Engineer: This site on a pyridoxamine 5'-phosphate oxidase family protein from Actinomycetota mixes nonpolar patches with arginines and acidic residues. How does a binder cover the greasy parts without leaving the charges beside them unpartnered?

The target sequence is: MIDADMRLIVEAAKLTFVATVRPDGSPSLSPKASARVYDDEHIAFMNIASPGTIENLTADPRIEMNTVDIFRRRGYRFTGTAAIHDRESPVYQWLHSWLLDLNGPGYPAHEAVLVHVDRVQPIMSPAYAFGGGDETALVAEWSKKYQAGQSEMEKM

The starting minibinder, 65 residues long, is: NEKFNDEDDDRAFMVLIRASIEISLYRAANPKGPRTIKVVLTKNPDGSFTVTSTFDDGTVLEVTS

In silico complex, binder last:
Amino acid sequence: MIDADMRLIVEAAKLTFVATVRPDGSPSLSPKASARVYDDEHIAFMNIASPGTIENLTADPRIEMNTVDIFRRRGYRFTGTAAIHDRESPVYQWLHSWLLDLNGPGYPAHEAVLVHVDRVQPIMSPAYAFGGGDETALVAEWSKKYQAGQSEMEKM
Amino acid sequence: NEKFNDEDDDRAFMVLIRASIEISLYRAANPKGPRTIKVVLTKNPDGSFTVTSTFDDGTVLEVTS
Repeated sequence: MIDADMRLIVEAAKLTFVATVRPDGSPSLSPKASARVYDDEHIAFMNIASPGTIENLTADPRIEMNTVDIFRRRGYRFTGTAAIHDRESPVYQWLHSWLLDLNGPGYPAHEAVLVHVDRVQPIMSPAYAFGGGDETALVAEWSKKYQAGQSEMEKM
Repeated sequence: NEKFNDEDDDRAFMVLIRASIEISLYRAANPKGPRTIKVVLTKNPDGSFTVTSTFDDGTVLEVTS
């Protein structure tokens, strides 16, 4: 289900926005910076400081994940169901070890959330259909556009 | 410039991202988790973009840049 391209996008995008259901039935949206592909059917993220996300998923495990690479002008929406994993779980330990490597010792990590992905929908800029569709050119162009103010000042 | 330039990409991509998130929020709010059956991007005369999402429960959502 999850291929190498989806792994690339999840890791490159840095932020994944997760939609969950509150106990009252209303939707909640929370950004996660720790999303990582666990295997070809699962994405994991760590609960750093979002007890509401854990509460929601405990009551209703349905989850939607939106992740977008703003330079590549594309991303994915993942649909699935979540399971909560504590520090005894290999999933937690795998994700925690990675987070400690990135952020140093003592980085907070309460629970791992393991999402079984059952549907994937691409999110694509129309540039891929109508604008020539060259990903390398898009990355170069949007890297320049987003850094233009800073890059121009640095060249002075 | 081509008919679809960088300004169009900026506006269209943002509204597509917003529409995808709105689909997720709608699905979360509905226990049946309705699925999209049609997602259409339209360029409006004023240069803005609208995404129209039709769900299998008959619901239609619109998002405009």

Analyst: It lays a helix across the target's strands and against a neighbouring helical region. All structures and binding outcomes here are computed, with no experimental backing. Mutations are always in the binder, and each variant is compared with the parent, the best design so far.

Engineer: If the parent acquires D6F and P31E, which way does binding move?

Analyst: Upward, by prediction, and both carry forward. Early in the binder helix, D6 forms a salt bridge with target K145 but sits near the like charge of E141. Phenylalanine gives up both charge interactions, still rests against those residues and adds target W142, plausibly a favourable trade. Binder loop position 31 only grazes target R62 either way, though neither mutation is tested alone.

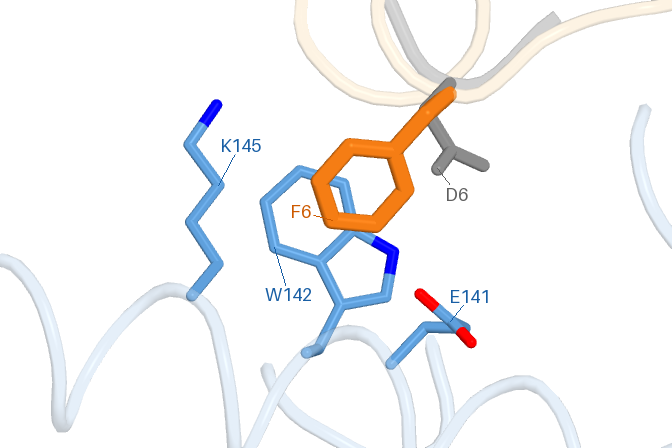
D6F beside target E141, W142 and K145, with the old side chain gray, the new one orange and target residues blue. Each close-up shows one of several predicted models, with close polar atoms joined by dashes; the text follows the consensus of the predictions, so the two can differ.

Engineer: What happens if we go with L16F, S24W and A28T?

Analyst: Predicted binding gets much weaker, so the parent stays. Along its helix, L16 touches target P126, S24 hydrogen-bonds to target E64 and N66, and A28 meets target P27 and R62. The variant has no reliable placement, so its contacts are unknown. Tryptophan may be too large for the serine's polar niche.

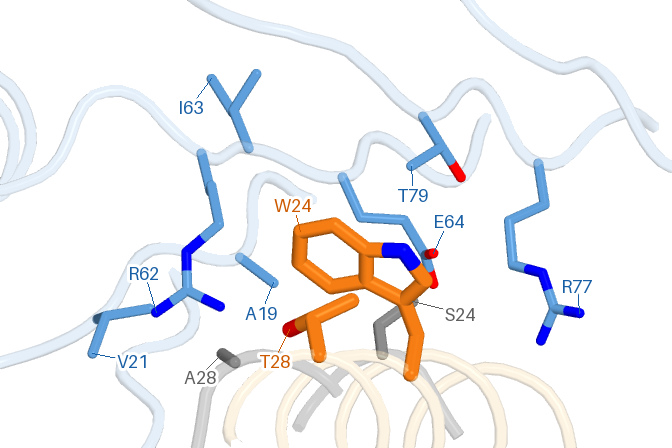
S24W and A28T near target V21, R62, E64 and R77.

Engineer: Gain, loss or no change from I23A with A28L?

Analyst: A predicted gain, making this the parent. Near the helix's end, L28 exchanges alanine's contact with target P27 for packing against A19, T20, V21, R62 and E64, and keeps the backbone hydrogen bond to R62. Binder A23 largely withdraws from target R77, which now hydrogen-bonds to binder S24 instead of S20. Leucine probably fills space that alanine leaves empty, but either mutation could contribute.

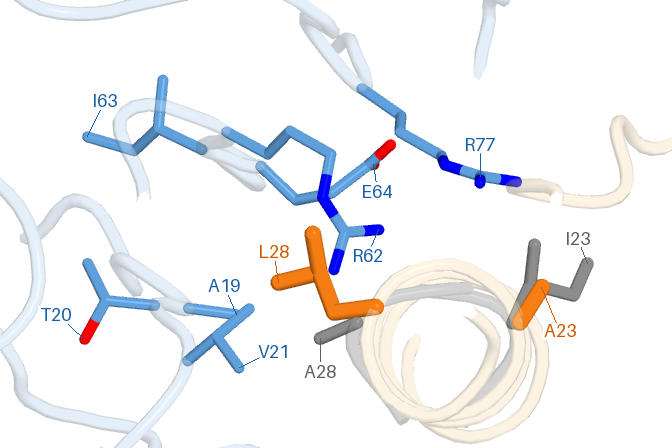
A28L and I23A with target A19, T20, V21, R62, E64 and R77.

Engineer: Suppose the parent takes A29L and L41V. Where does binding go?

Analyst: Downward in the prediction, so neither is kept. Binder helix position 29 still touches target P27, and strand position 41 still touches target P126. Binder N30 loses its backbone hydrogen bond to target R62, perhaps because the larger residue next door shifts the helix end.

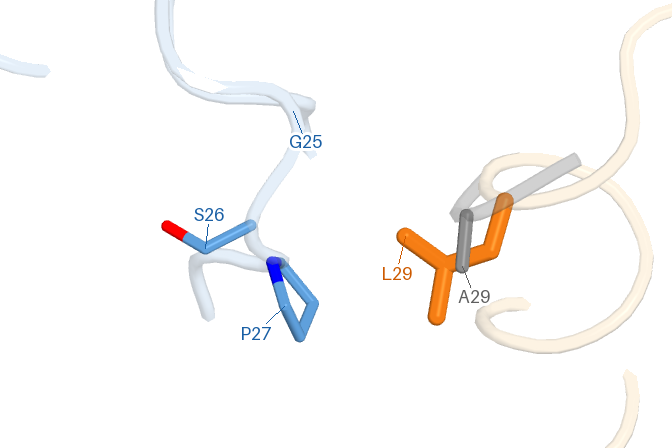
A29L beside target G25, S26 and P27.

Engineer: What do D9N and L28F do to binding?

Analyst: They are predicted to weaken it greatly, and both are dropped. On the binder helix, neutral N9 keeps the hydrogen bond to target S125 but loses the one to W142 and the salt bridge with R73. Binder F28 adds target I63 to leucine's contacts, yet both it and binder R27 lose their backbone hydrogen bonds to target R62. The missing charge, an oversized ring or both could be responsible.

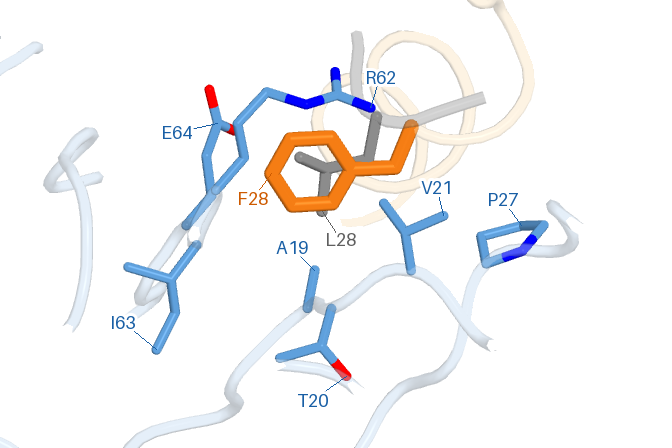
L28F among target A19, V21, R62, I63 and E64.

Engineer: L16V, I21A and R27Y: gain, loss or no change?

Analyst: A large predicted loss, leaving the parent in place. Mid-helix, binder I21 lies against target L29 and N66, whereas alanine scarcely reaches N66. Binder Y27 replaces arginine's salt bridge to target E64 with packing on E64 and R62. Binder V16 makes firmer contact with target I123 and P126, which apparently cannot compensate.

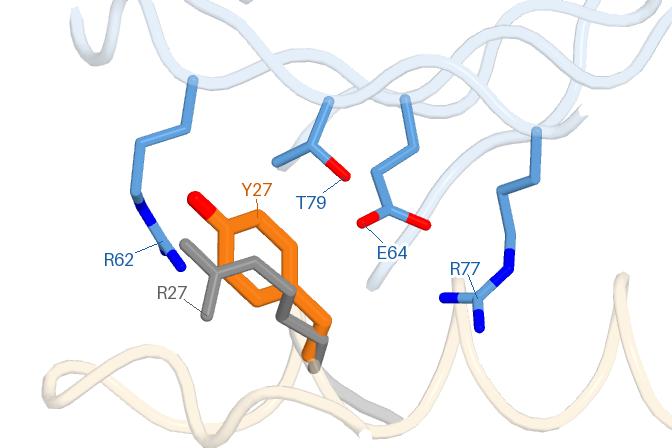
R27Y with target R62, E64, R77 and T79.

Engineer: If the parent picks up I21N and A29W, which direction does binding take?

Analyst: Steeply downward, as modelled, so neither stays. Binder N21 retains isoleucine's contacts, reaches target F17 and hydrogen-bonds to N66, while binder W29 remains on target P27. However, binder R27 and N30 lose their backbone hydrogen bonds to target R62. Burying an amide may cost more than its new bond repays, and tryptophan may displace the helix end.

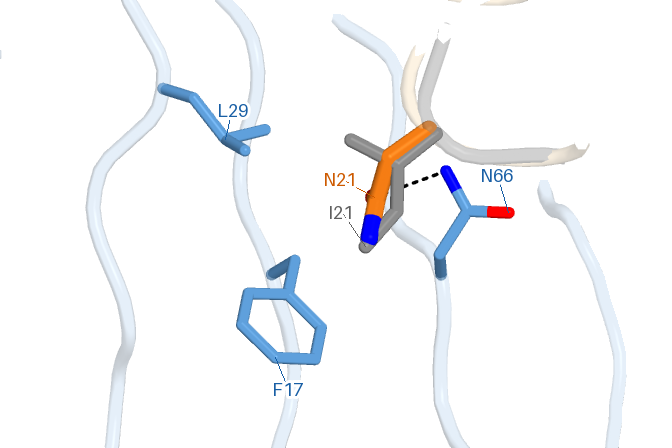
I21N beside target F17, L29 and N66.

Engineer: What happens with D10M and R35L?

Analyst: Binding is expected to be far weaker, and the parent stands. Its helix residue D10 rests on target W142, and its loop residue R35 forms a salt bridge with target D118 while lying against R119. The variant cannot be placed with confidence. Removing charges that suit this surface is a possible cause.

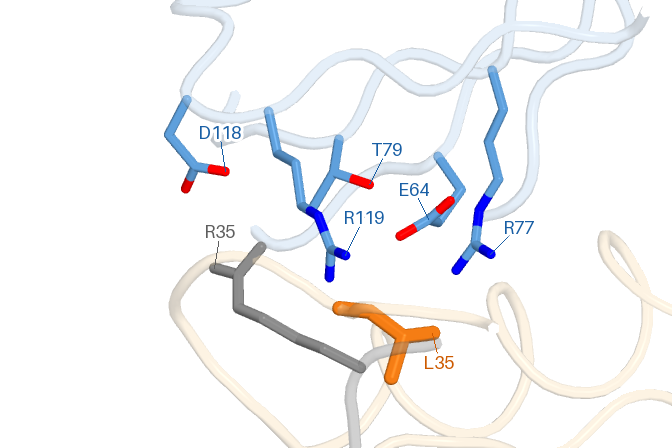
R35L near target D118 and R119, with the variant laid onto the parent's pose.

Engineer: Gain, loss or no change from F13M, L25F and L28R?

Analyst: A heavy computed loss, so none is kept. All are packing positions on the parent's helix: F13 against target V68, R73, R74 and S125, L25 against target P27, and L28 against the patch around target V21. No dependable binding geometry emerges for the variant. Arginine would bring positive charge close to target R62, though the reshaped nonpolar residues could matter as much.

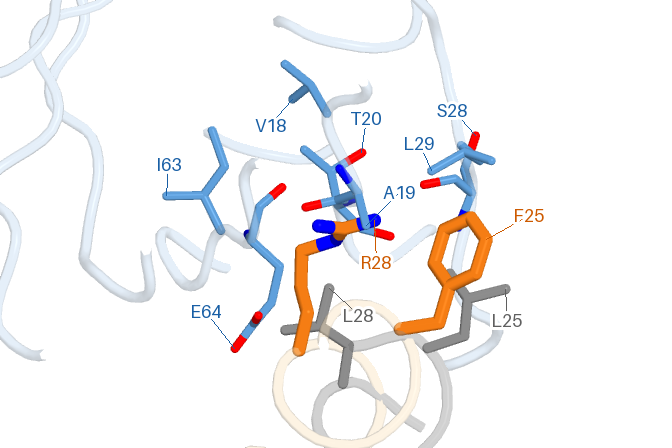
L28R and L25F near target A19, T20, L29 and E64, with the variant laid onto the parent's pose.

Engineer: Were the parent to acquire L28Y and R35V, where would binding move?

Analyst: Far downward, the prediction says, and both are discarded. Again the new contacts are too uncertain to describe. Valine cannot reproduce binder R35's salt bridge with target D118, and tyrosine may not fit where leucine does. Every replacement of binder L28 so far fares badly, but always alongside other mutations.

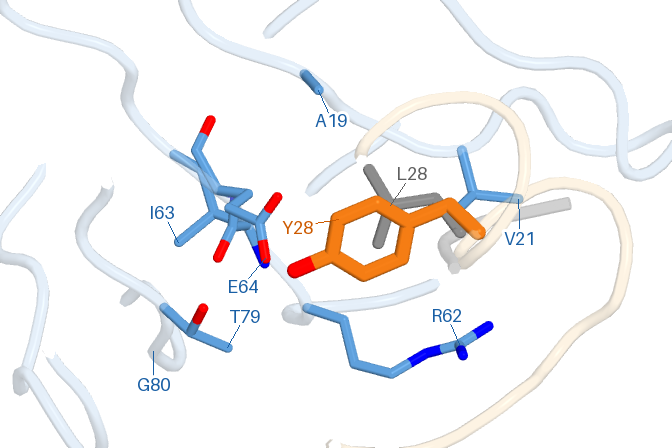
L28Y with target A19, V21, R62 and E64.

Engineer: What if we go with F6D, D9E and E31P?

Analyst: Predicted binding improves, and this becomes the parent. Binder position 6 trades packing on target E141 for its original salt bridge with K145, again near E141's like charge. Binder position 31 has no steady contact either way. Binder E9 keeps the salt bridge to target R73 and the hydrogen bond to S125 but leaves W142, while binder F13 gains target M124. Glutamate's extra reach may let the helix settle better. Since the other mutations undo an earlier favourable pair, D9E is the tempting explanation, but it is not isolated.

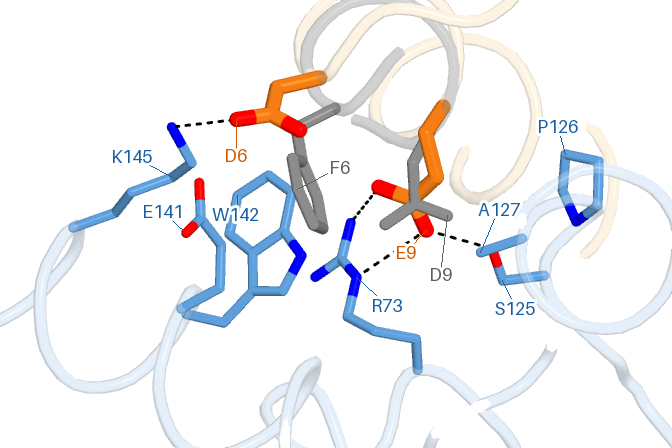
D9E and F6D with target R73, S125, E141, W142 and K145.

Engineer: Is I21V with A29V a gain, a loss or neither?

Analyst: Essentially no predicted change, so the parent is retained. Binder V21 touches target L29 and N66 as isoleucine does, and binder V29 keeps alanine's contact with target P27. Binder L28 slips off target V21, but these modest nonpolar swaps seem tolerated.

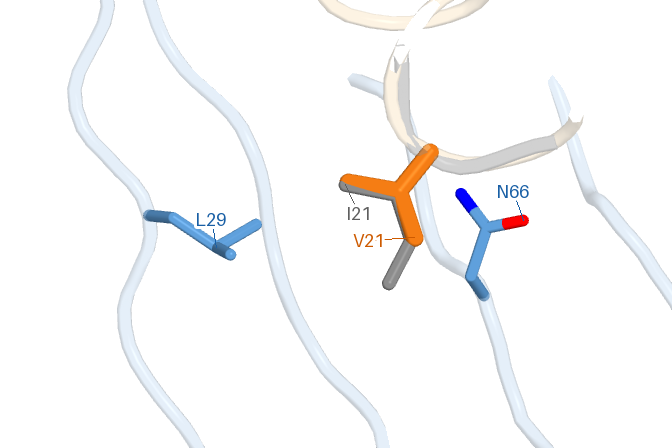
I21V beside target L29 and N66.

Engineer: If A23W and L41K enter the parent, which way does binding go?

Analyst: Sharply downward, by prediction, and neither carries forward. Binder W23, like alanine, only brushes target R77, while binder K41 abandons leucine's contact with target P126. Hydrogen bonds from binder S24 to target R77 and binder R27 to target R62 also disappear. Lysine likely suits the proline surface poorly, and tryptophan may disturb its neighbours.

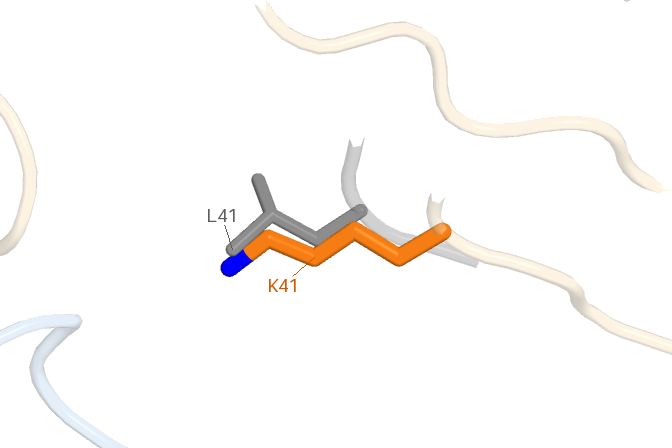
L41K, with the parent binder laid onto the variant's pose.

Engineer: What happens to binding with M14E and N30Y?

Analyst: It is predicted to stay roughly unchanged, so we keep the parent. On the binder helix, M14 hardly reaches target R73, and glutamate finds no lasting partner. In the binder loop, Y30 preserves the backbone hydrogen bond to target R62, which plausibly depends little on this side chain.

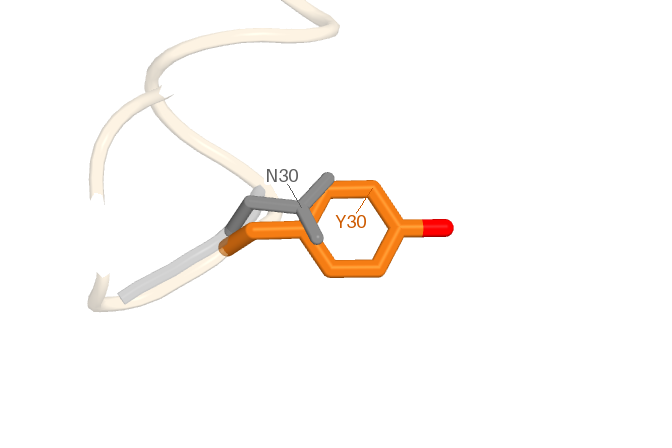
A close view of N30Y on the binder.

Engineer: Gain, loss or no change from M14Y and L16M?

Analyst: No appreciable change is predicted, and the parent remains. Binder position 14 swaps a glancing contact with target R73 for one with Y146. Binder M16 skims target I123 and M124, much as leucine does. Both positions appear peripheral in this parent.

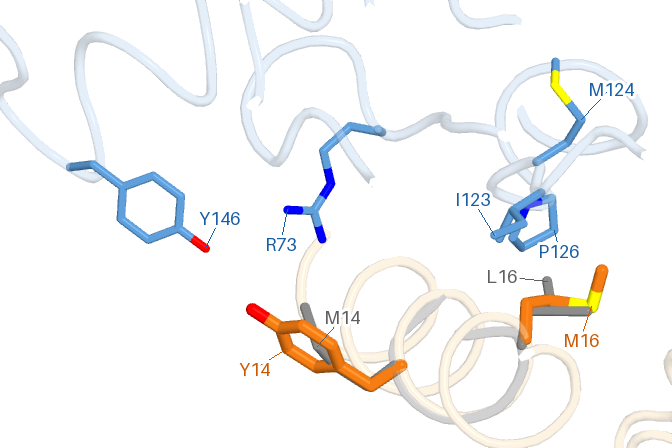
L16M and M14Y with target R73, I123, M124, P126 and Y146.

Engineer: Suppose the parent acquires E9A and T36I. Which direction then?

Analyst: Downward, as computed, so neither is adopted. Binder A9 loses the salt bridge to target R73 and the hydrogen bond to S125. Binder loop residue T36 hydrogen-bonds to target R77 and has a backbone hydrogen bond with R119, while isoleucine makes neither. The salt bridge between binder D6 and target K145 also goes. Lost polar pairing probably explains the decline, though the mutations' shares cannot be separated.

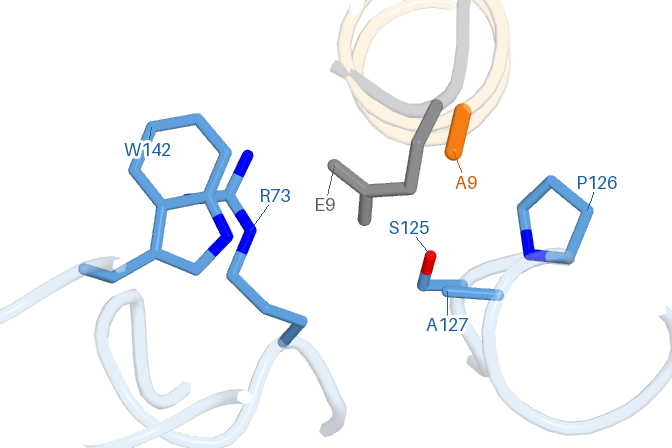
E9A near target R73, S125, P126 and W142.

Engineer: Which design comes out best overall?

Analyst: The one carrying D9E, I23A and A28L relative to the start. It has a confidently modelled interface and is predicted to bind far better than the starting design.

Its sequence is: NEKFNDEDEDRAFMVLIRASIEASLYRLANPKGPRTIKVVLTKNPDGSFTVTSTFDDGTVLEVTS

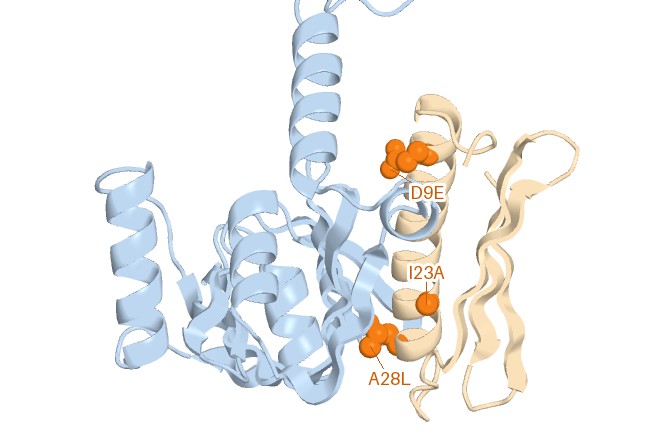
The whole final complex, with the target pale blue, the binder pale orange and side chains that differ from the start as orange spheres.

Engineer: So what does this target want from a binder?

Analyst: The predictions favour a helix that interleaves fitted nonpolar side chains with polar partners. For packing, that means leucine at binder position 28 against target A19, T20 and V21, isoleucine or valine at 21 against target L29, and binder F13 and I17 over target V68. Binder F4, A12 and L41 cover target P126.

For polar pairing, they favour an acid at binder position 9, glutamate in the best design, facing target R73 and S125. The small binder S24 hydrogen-bonds to target E64, N66 and R77. Binder R27, R35 and T36 pair with target E64, D118 and R77 respectively, and the helix end makes backbone hydrogen bonds with target R62. Binder positions 14 and 30 look permissive.

Because the mutations come in groups, the cautions are inferences. The predictions argue against aromatic or charged residues at binder position 28, bulk at 23, 24 or 29, a tiny or polar residue at 21, lysine at 41, and removing the charges at 9, 27 or 35.